# Designing an antibody Fv against a HicA family toxin

Target, an addiction module toxin of the HicA family: MKVKQFIQKLRKVGVEIVEGRGKGGHVLAKYNGKQTTIPIHGDADMGNIFLKKICKQLGIKFEDI

Starting Fv, with each chain numbered sequentially: VH: QVQLVQSGAEVKKPGSSVKVSCKASGGTLSTPMVSWVRQAPGQGLEWMGWILENIGYANYAQKFQGRVIITADESSNTAYMELNSLKSEDTAVYYCAKEPFGSGEEEYPDLRDAFAIWGQGTMVTVSS VL: DIVLTQTPLSLPVSLGDQASISCRSSQSLLLSDGTNGLHWYLQKPGQSPKLLIYKASNRASGVPDRFSGSGSGTDFTLKISRVEAEDLGVYFCSQVASDFRTTFGAGTKLELK

All structures and outcomes described here came from computation, and none has been checked by experiment.

## CDR-H2 and the target helix

The first design combined heavy I55V and P109V, and the predicted effect was negative. In CDR-H2, I55 had rested against F50, K53, I54 and Q57 of the target helix, while P109 in CDR-H3 had only grazed target G22 and K23. The variant could not be placed reliably, so contacts offered no explanation. The starting Fv remained the running best.

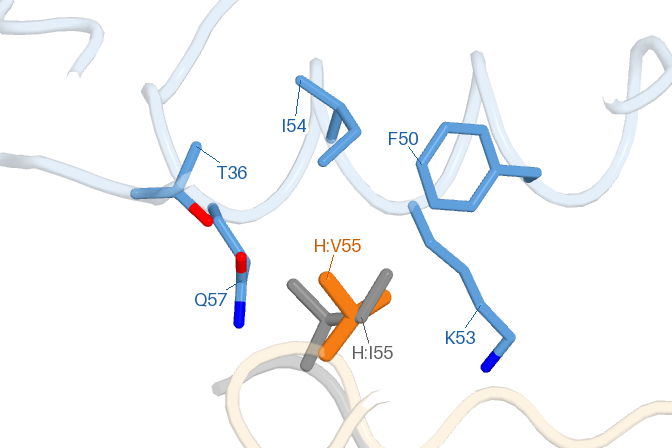
Heavy I55V near target F50, K53, I54 and Q57, with the old side chain gray, the new one orange and target residues blue. These views use one predicted model apiece and draw its polar contacts as dashes; the text follows the consensus of the predictions, so the two can differ.

Heavy L52H was predicted to strengthen binding. Leucine had lain against target P39 and F50. Histidine kept the F50 contact and formed a hydrogen bond to the backbone of target T37. Nearby, heavy W50 reached target F50, and heavy N54 gained a bond to T37 while losing one to Q57. A ring with polar nitrogens probably suited this boundary between a hydrophobic patch and an exposed strand. L52H was carried forward.

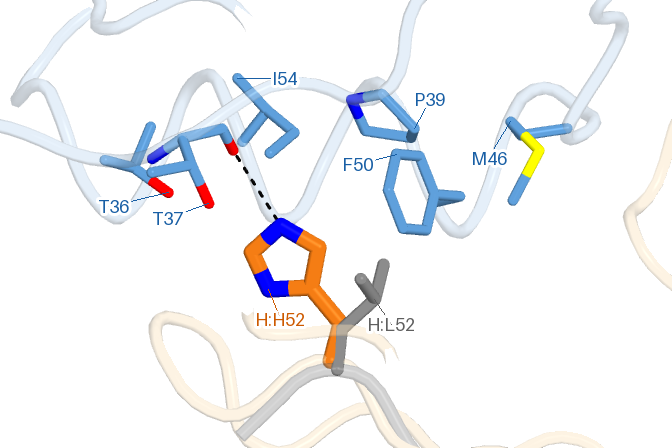
Heavy L52H with target T36, T37, P39 and F50.

## CDR-H3 and the target loops

Heavy G104E was predicted to be beneficial and joined the running best. Glycine had brushed target R21, but glutamate made no lasting contact. Attraction to the basic R21 and K23, or a less flexible loop, might have helped, although the contacts did not explain the gain.

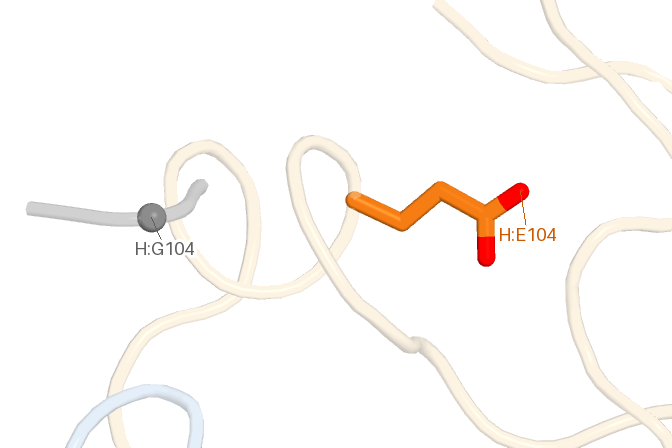
Heavy G104E, with the old binder laid onto the new pose and no target residue close enough to draw.

With heavy D113G and light A97S together, the Fv was predicted to bind more tightly. D113 had touched target H41 and hydrogen-bonded to it and to the G25 backbone; glycine bonded to H41 through its own backbone. Light A97 in CDR-L3 had skimmed H41, whereas serine made no steady contact. The pose shifted, bringing heavy R112 from target G24 to H41 and light D99 against target M46. Removing a side chain may have allowed a better fit, but neither substitution was tested alone. Both were kept.

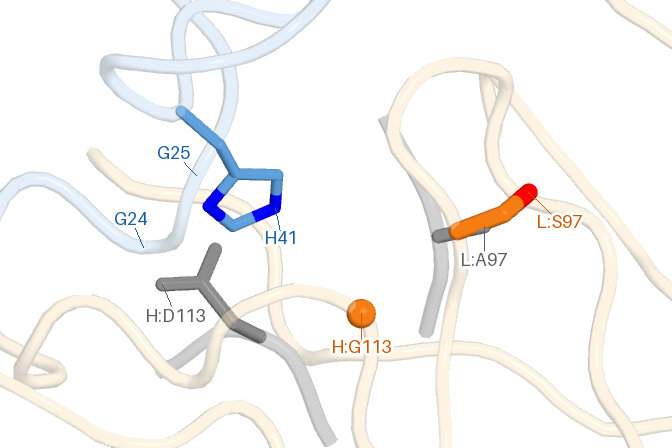
Heavy D113G and light A97S with target G24, G25 and H41.

## The helix face and the surroundings of target H26

Heavy I55V, now on its own, was predicted to be neutral. Valine, shorter by one carbon, met the same helix residues as isoleucine, suggesting that either branched hydrophobic side chain could serve. The running best retained I55.

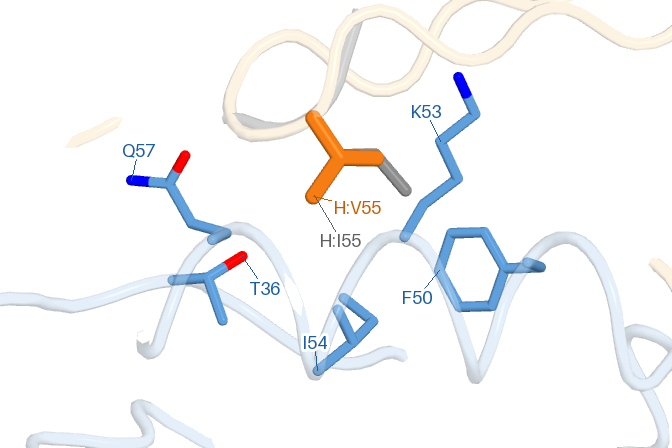
Heavy I55V beside target F50, K53, I54 and Q57.

Combining heavy I55V and E99S with light D99T was predicted to be severely damaging. V55 again preserved the helix contacts, but serine lost the contact that heavy E99, in CDR-H3, had made with target H26. Light T99 only grazed target D45 and M46, where aspartate had rested against M46. Because I55V alone was tolerated, suspicion fell on the other substitutions, each of which removed a negative charge facing a basic target.

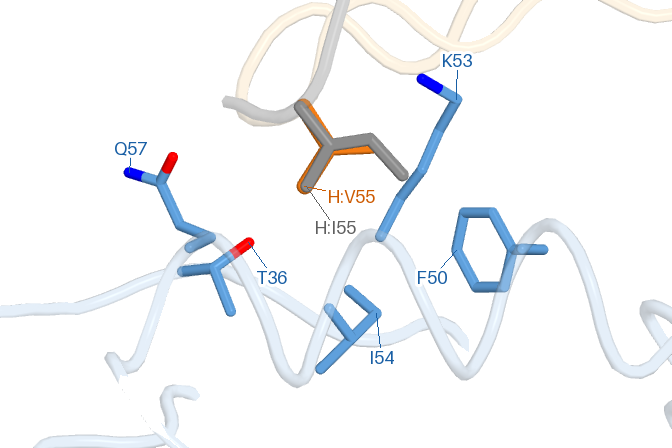
Heavy I55V, one of this design's substitutions, with target T36, F50, K53, I54 and Q57.

The design carrying heavy E99Q and light S32H was predicted to bind more weakly. Glutamine gained hydrogen bonds to target H26 and the G24 backbone, at the price of glutamate's charge. In CDR-L1, S32 had bonded to target D43 through both backbone and side chain, whereas the bulkier histidine scarcely reached it. Either loss might have outweighed the new bonds.

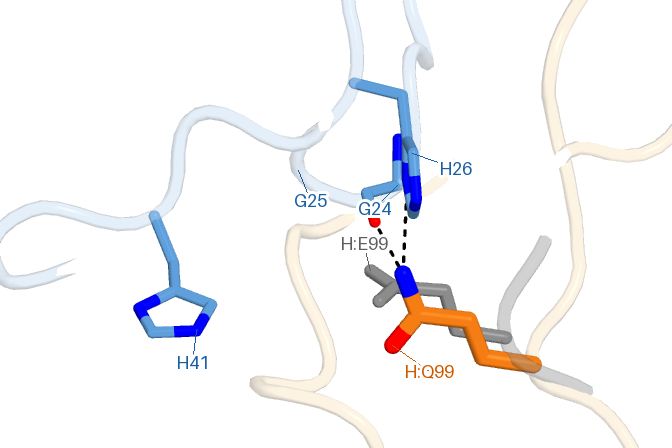
Heavy E99Q with target G24, G25, H26 and H41.

Heavy M33L, in CDR-H1, was predicted to be tolerated, with no clear advantage. Methionine had contacted target H26 and P39, while leucine only brushed H26. Elsewhere, heavy F101 and G102 gained contacts with target K23 and G22, perhaps compensating. M33 stayed in the running best.

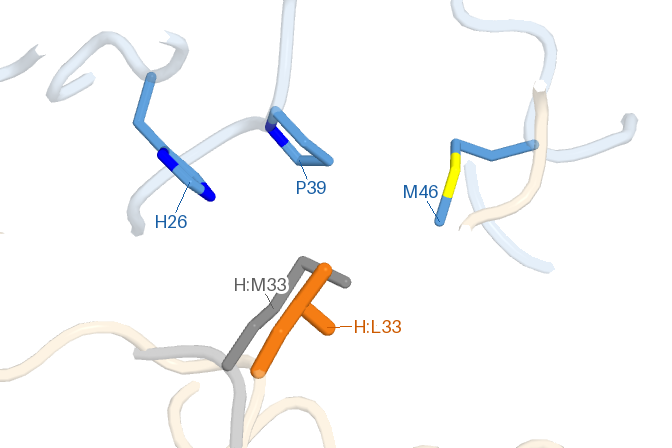
Heavy M33L with target H26, P39 and M46.

For heavy W50N, the predicted effect was strongly negative. This CDR-H2 tryptophan had covered target M46 and F50, and asparagine held neither. Heavy M33 also lost target P39, and light D99 lost M46. A small amide was probably unable to replace the broad indole surface against these hydrophobic side chains.

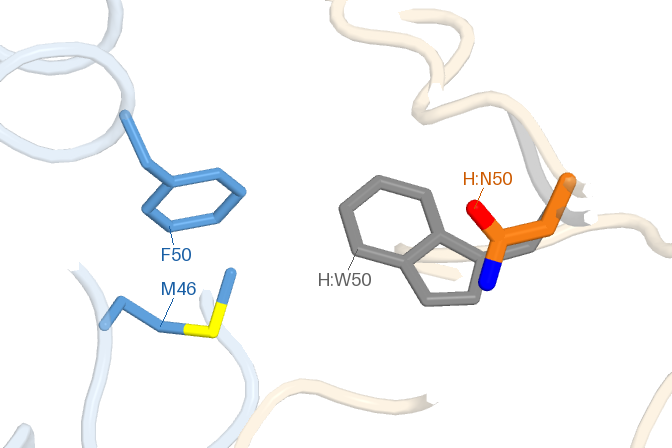
Heavy W50N with target M46 and F50.

Heavy Y57D was predicted to be highly deleterious. The CDR-H2 tyrosine had lain across target I49, F50 and K53, and the variant gave no trustworthy pose. Although aspartate might in principle pair with K53, the result suggested that this largely nonpolar surface needed the coverage of the ring.

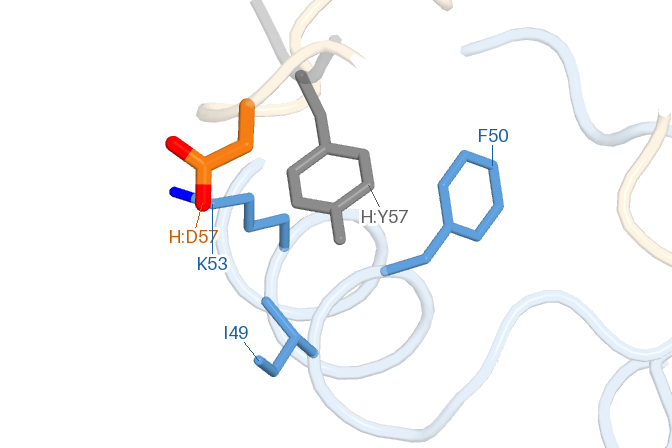
Heavy Y57D, laid onto the earlier design's pose, with target I49, F50 and K53.

## Around the target's glycine-rich loop

Heavy M33L, E99A and P109E together were predicted to weaken binding greatly. L33 touched target P39 but not H26, and A99 also lost H26. Position 109 stayed peripheral, with glutamate just reaching target K23. Heavy H52 lost its bond to target T37 as well. Since M33L alone was neutral, likelier causes were removal of the E99 side chain or of a proline that may have shaped CDR-H3.

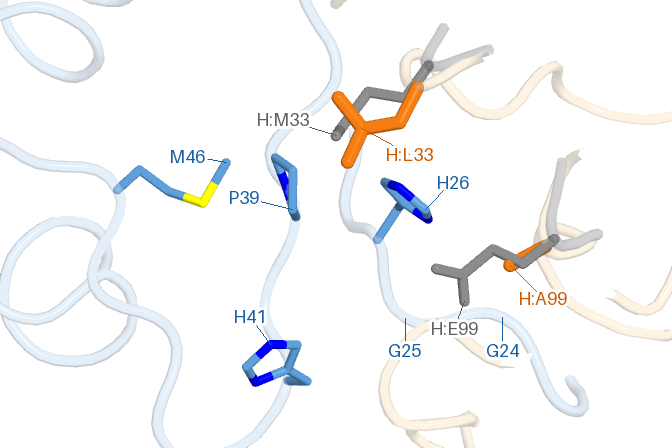
Heavy M33L and E99A with target G24, G25, H26, P39 and H41.

Heavy Y108N alone had a large negative predicted effect. Tyrosine had only skirted target G22, K23 and G24, asparagine made no persistent contact, and light D99 lost target M46. Such modest changes hardly explained the penalty; a long side chain here may have supported the conformation of CDR-H3.

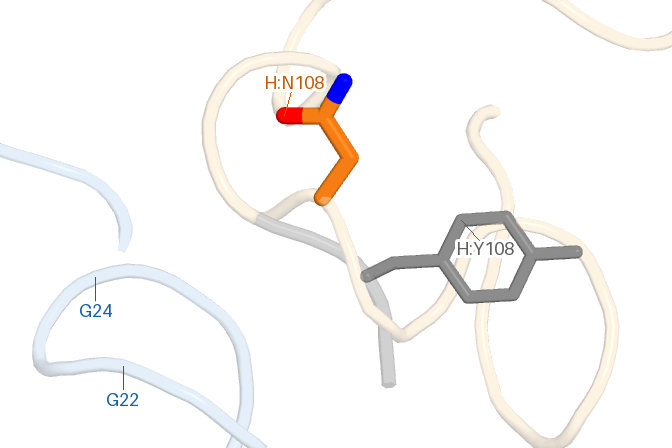
Heavy Y108N with target G22 and G24.

The pairing of heavy M33N and light D99F was predicted to bind much more weakly. Asparagine gave up methionine's contacts with target H26 and P39, while phenylalanine touched target M46 as aspartate had. The cost could have come from making heavy position 33 polar, from replacing the light-chain charge with a bulky ring, or both.

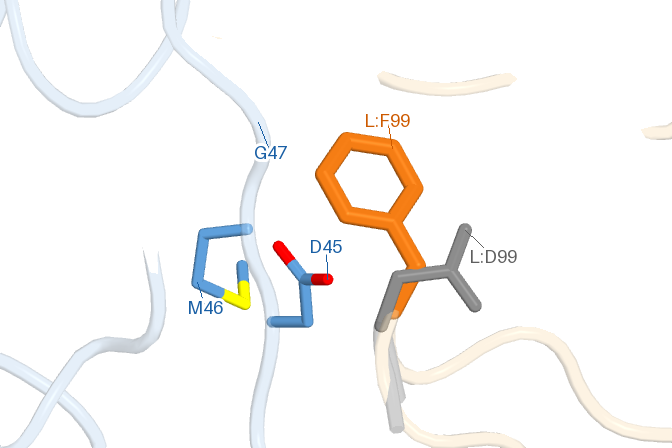
Light D99F with target D45, M46 and G47.

Heavy F101G with R112G was predicted to be advantageous. F101 had contacted target H26 and T37, and R112 had lain against H41; G101 made no stable contact and G112 only a faint one. Meanwhile, heavy T31 reached target H26 and heavy P32 reached P39. Less bulk in CDR-H3 may have let CDR-H1 settle closer, and losing arginine may have eased repulsion from the basic target. Both substitutions entered the running best.

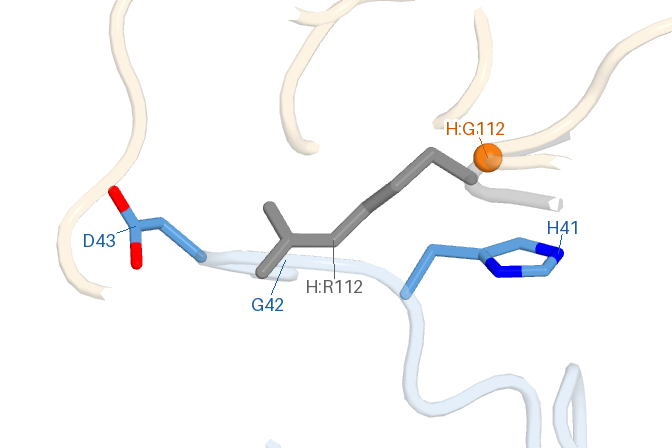
Heavy R112G with target H41, G42 and D43.

## The target strands and the H41 loop

Heavy I55V and G102W with light D99T were predicted to be deleterious. Where G102 had made no regular contact, tryptophan spread over target V18, E19, G20, H26, V27 and L28 and hydrogen-bonded to the V18 backbone. V55 kept the helix contacts. However, light T99 again held target M46 only loosely, and heavy T31 and P32 lost H26. A large new contact surface was therefore not enough in this combination.

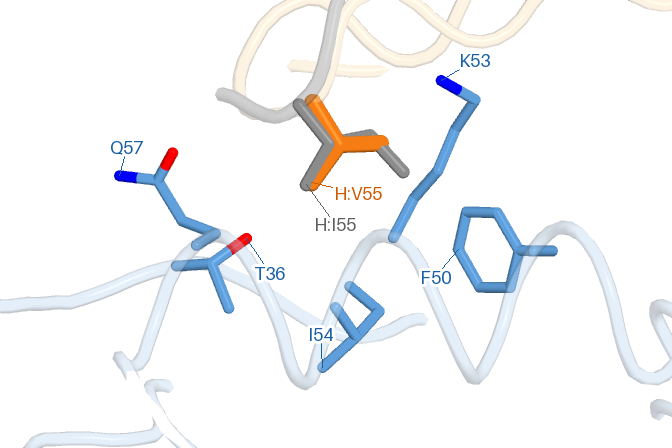
Heavy I55V against target F50, K53, I54 and Q57.

For heavy G113S with light S32G and F100D, the predicted effect was sharply negative. S113 touched and bonded to target H41, but light G32 lost the bonds to D43. In CDR-L3, F100 had nestled among target P39, H41, A44 and M46, whereas aspartate engaged only H41. New hydrogen bonds apparently could not offset the lost hydrophobic and D43 contacts, though the individual costs were unresolved.

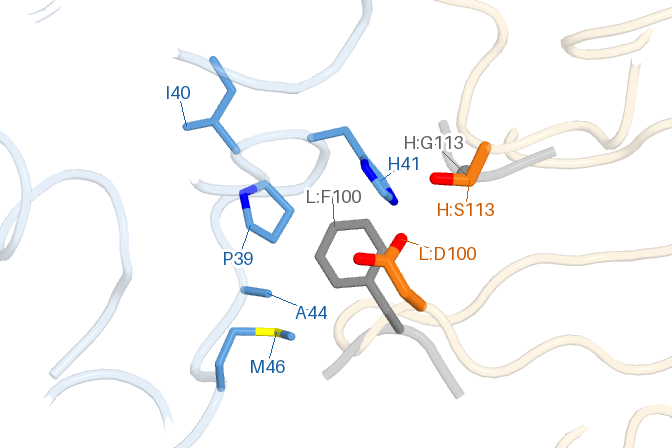
Light F100D and heavy G113S with target P39, H41, A44 and M46.

Heavy Y108K with light F100L was predicted to be neutral and was not adopted. Lysine preserved the backbone hydrogen bond that Y108 now made with target G24, and also touched G22. Leucine retained target P39, H41 and M46, losing A44. An aromatic ring thus seemed dispensable at both positions, given a long side chain at heavy 108 and a hydrophobic one at light 100.

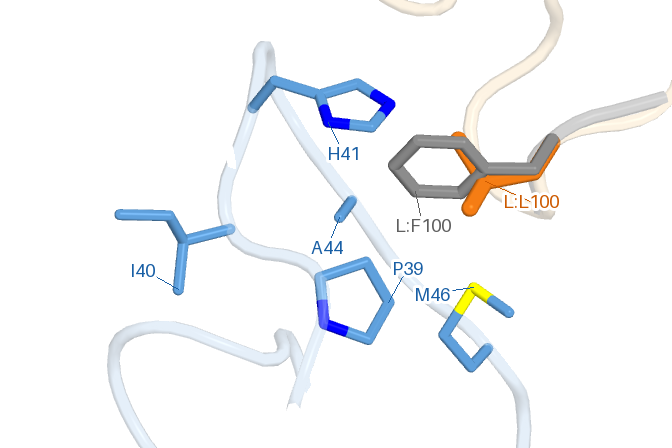
Light F100L with target P39, H41, A44 and M46.

Heavy P32S, N54T and G102W together were predicted to strengthen binding. W102 again covered the target from V18 to G20 and from H26 to L28, bonding to the V18 backbone. S32 kept proline's contact with target H26 but not P39. T54 gave up asparagine's bonds to target T37 and lay against T36 and Q57. Heavy S103 and E107 also engaged target R21 and G22, respectively. The tryptophan plausibly contributed, but its earlier appearance in a design predicted to be weaker showed that the accompanying substitutions mattered. All three were kept.

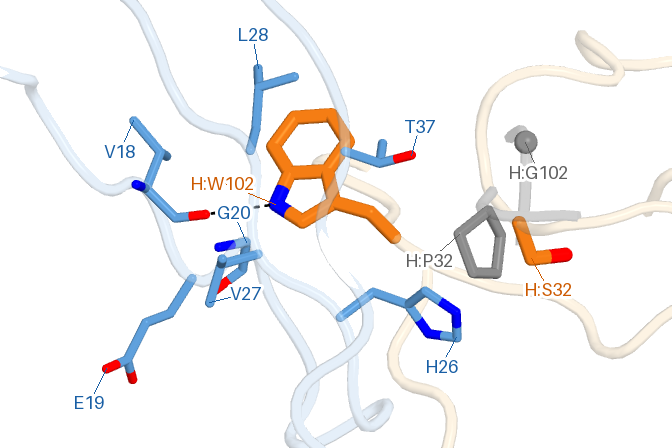
Heavy G102W and P32S with target V18, E19, G20, H26, V27, L28 and T37, the old binder laid onto the new pose.

## What the target asks of a binder

The best design overall carried heavy P32S, L52H, N54T, F101G, G102W, G104E, R112G and D113G, plus light A97S. It was predicted to bind far more tightly than the starting Fv, with a confidently modelled interface.

Final sequence: VH: QVQLVQSGAEVKKPGSSVKVSCKASGGTLSTSMVSWVRQAPGQGLEWMGWIHETIGYANYAQKFQGRVIITADESSNTAYMELNSLKSEDTAVYYCAKEPGWSEEEEYPDLGGAFAIWGQGTMVTVSS VL: DIVLTQTPLSLPVSLGDQASISCRSSQSLLLSDGTNGLHWYLQKPGQSPKLLIYKASNRASGVPDRFSGSGSGTDFTLKISRVEAEDLGVYFCSQVSSDFRTTFGAGTKLELK

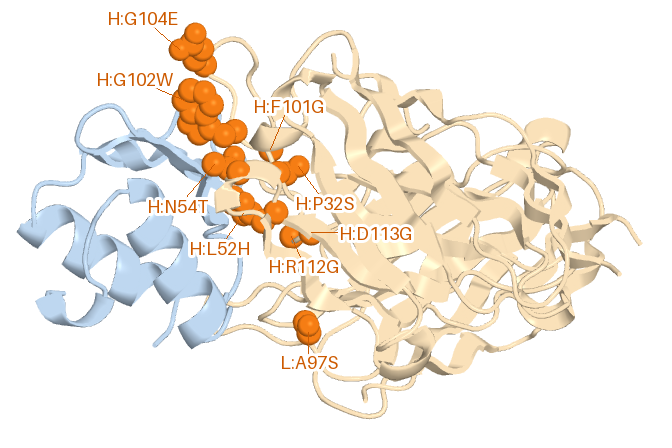
The whole final complex, with the target pale blue, the binder pale orange and side chains that differ from the start as orange spheres.

The predictions favored hydrophobic coverage of target M46 and the helix around F50, supplied by large aromatics at heavy 50 and 57 and isoleucine or valine at heavy 55. Target P39 was met by a hydrophobic residue at heavy 33 and by phenylalanine or leucine at light 100. Histidine at heavy 52 suited the border between target F50 and the T37 backbone.

In CDR-H3, the predictions favored glutamate at heavy 104 and, within combinations, glycine at heavy 101, 112 and 113 and tryptophan at heavy 102 over the target strands. A long side chain at heavy 108 accompanied backbone pairing with the target's glycine-rich loop.

The clearest changes to avoid were small polar replacements for heavy W50, Y57 and Y108. It also appeared prudent to keep heavy E99 near target H26 and H41, light D99 beside M46, and light S32 bonded to D43. Every design that altered one of these was predicted to bind more weakly, although none changed it in isolation.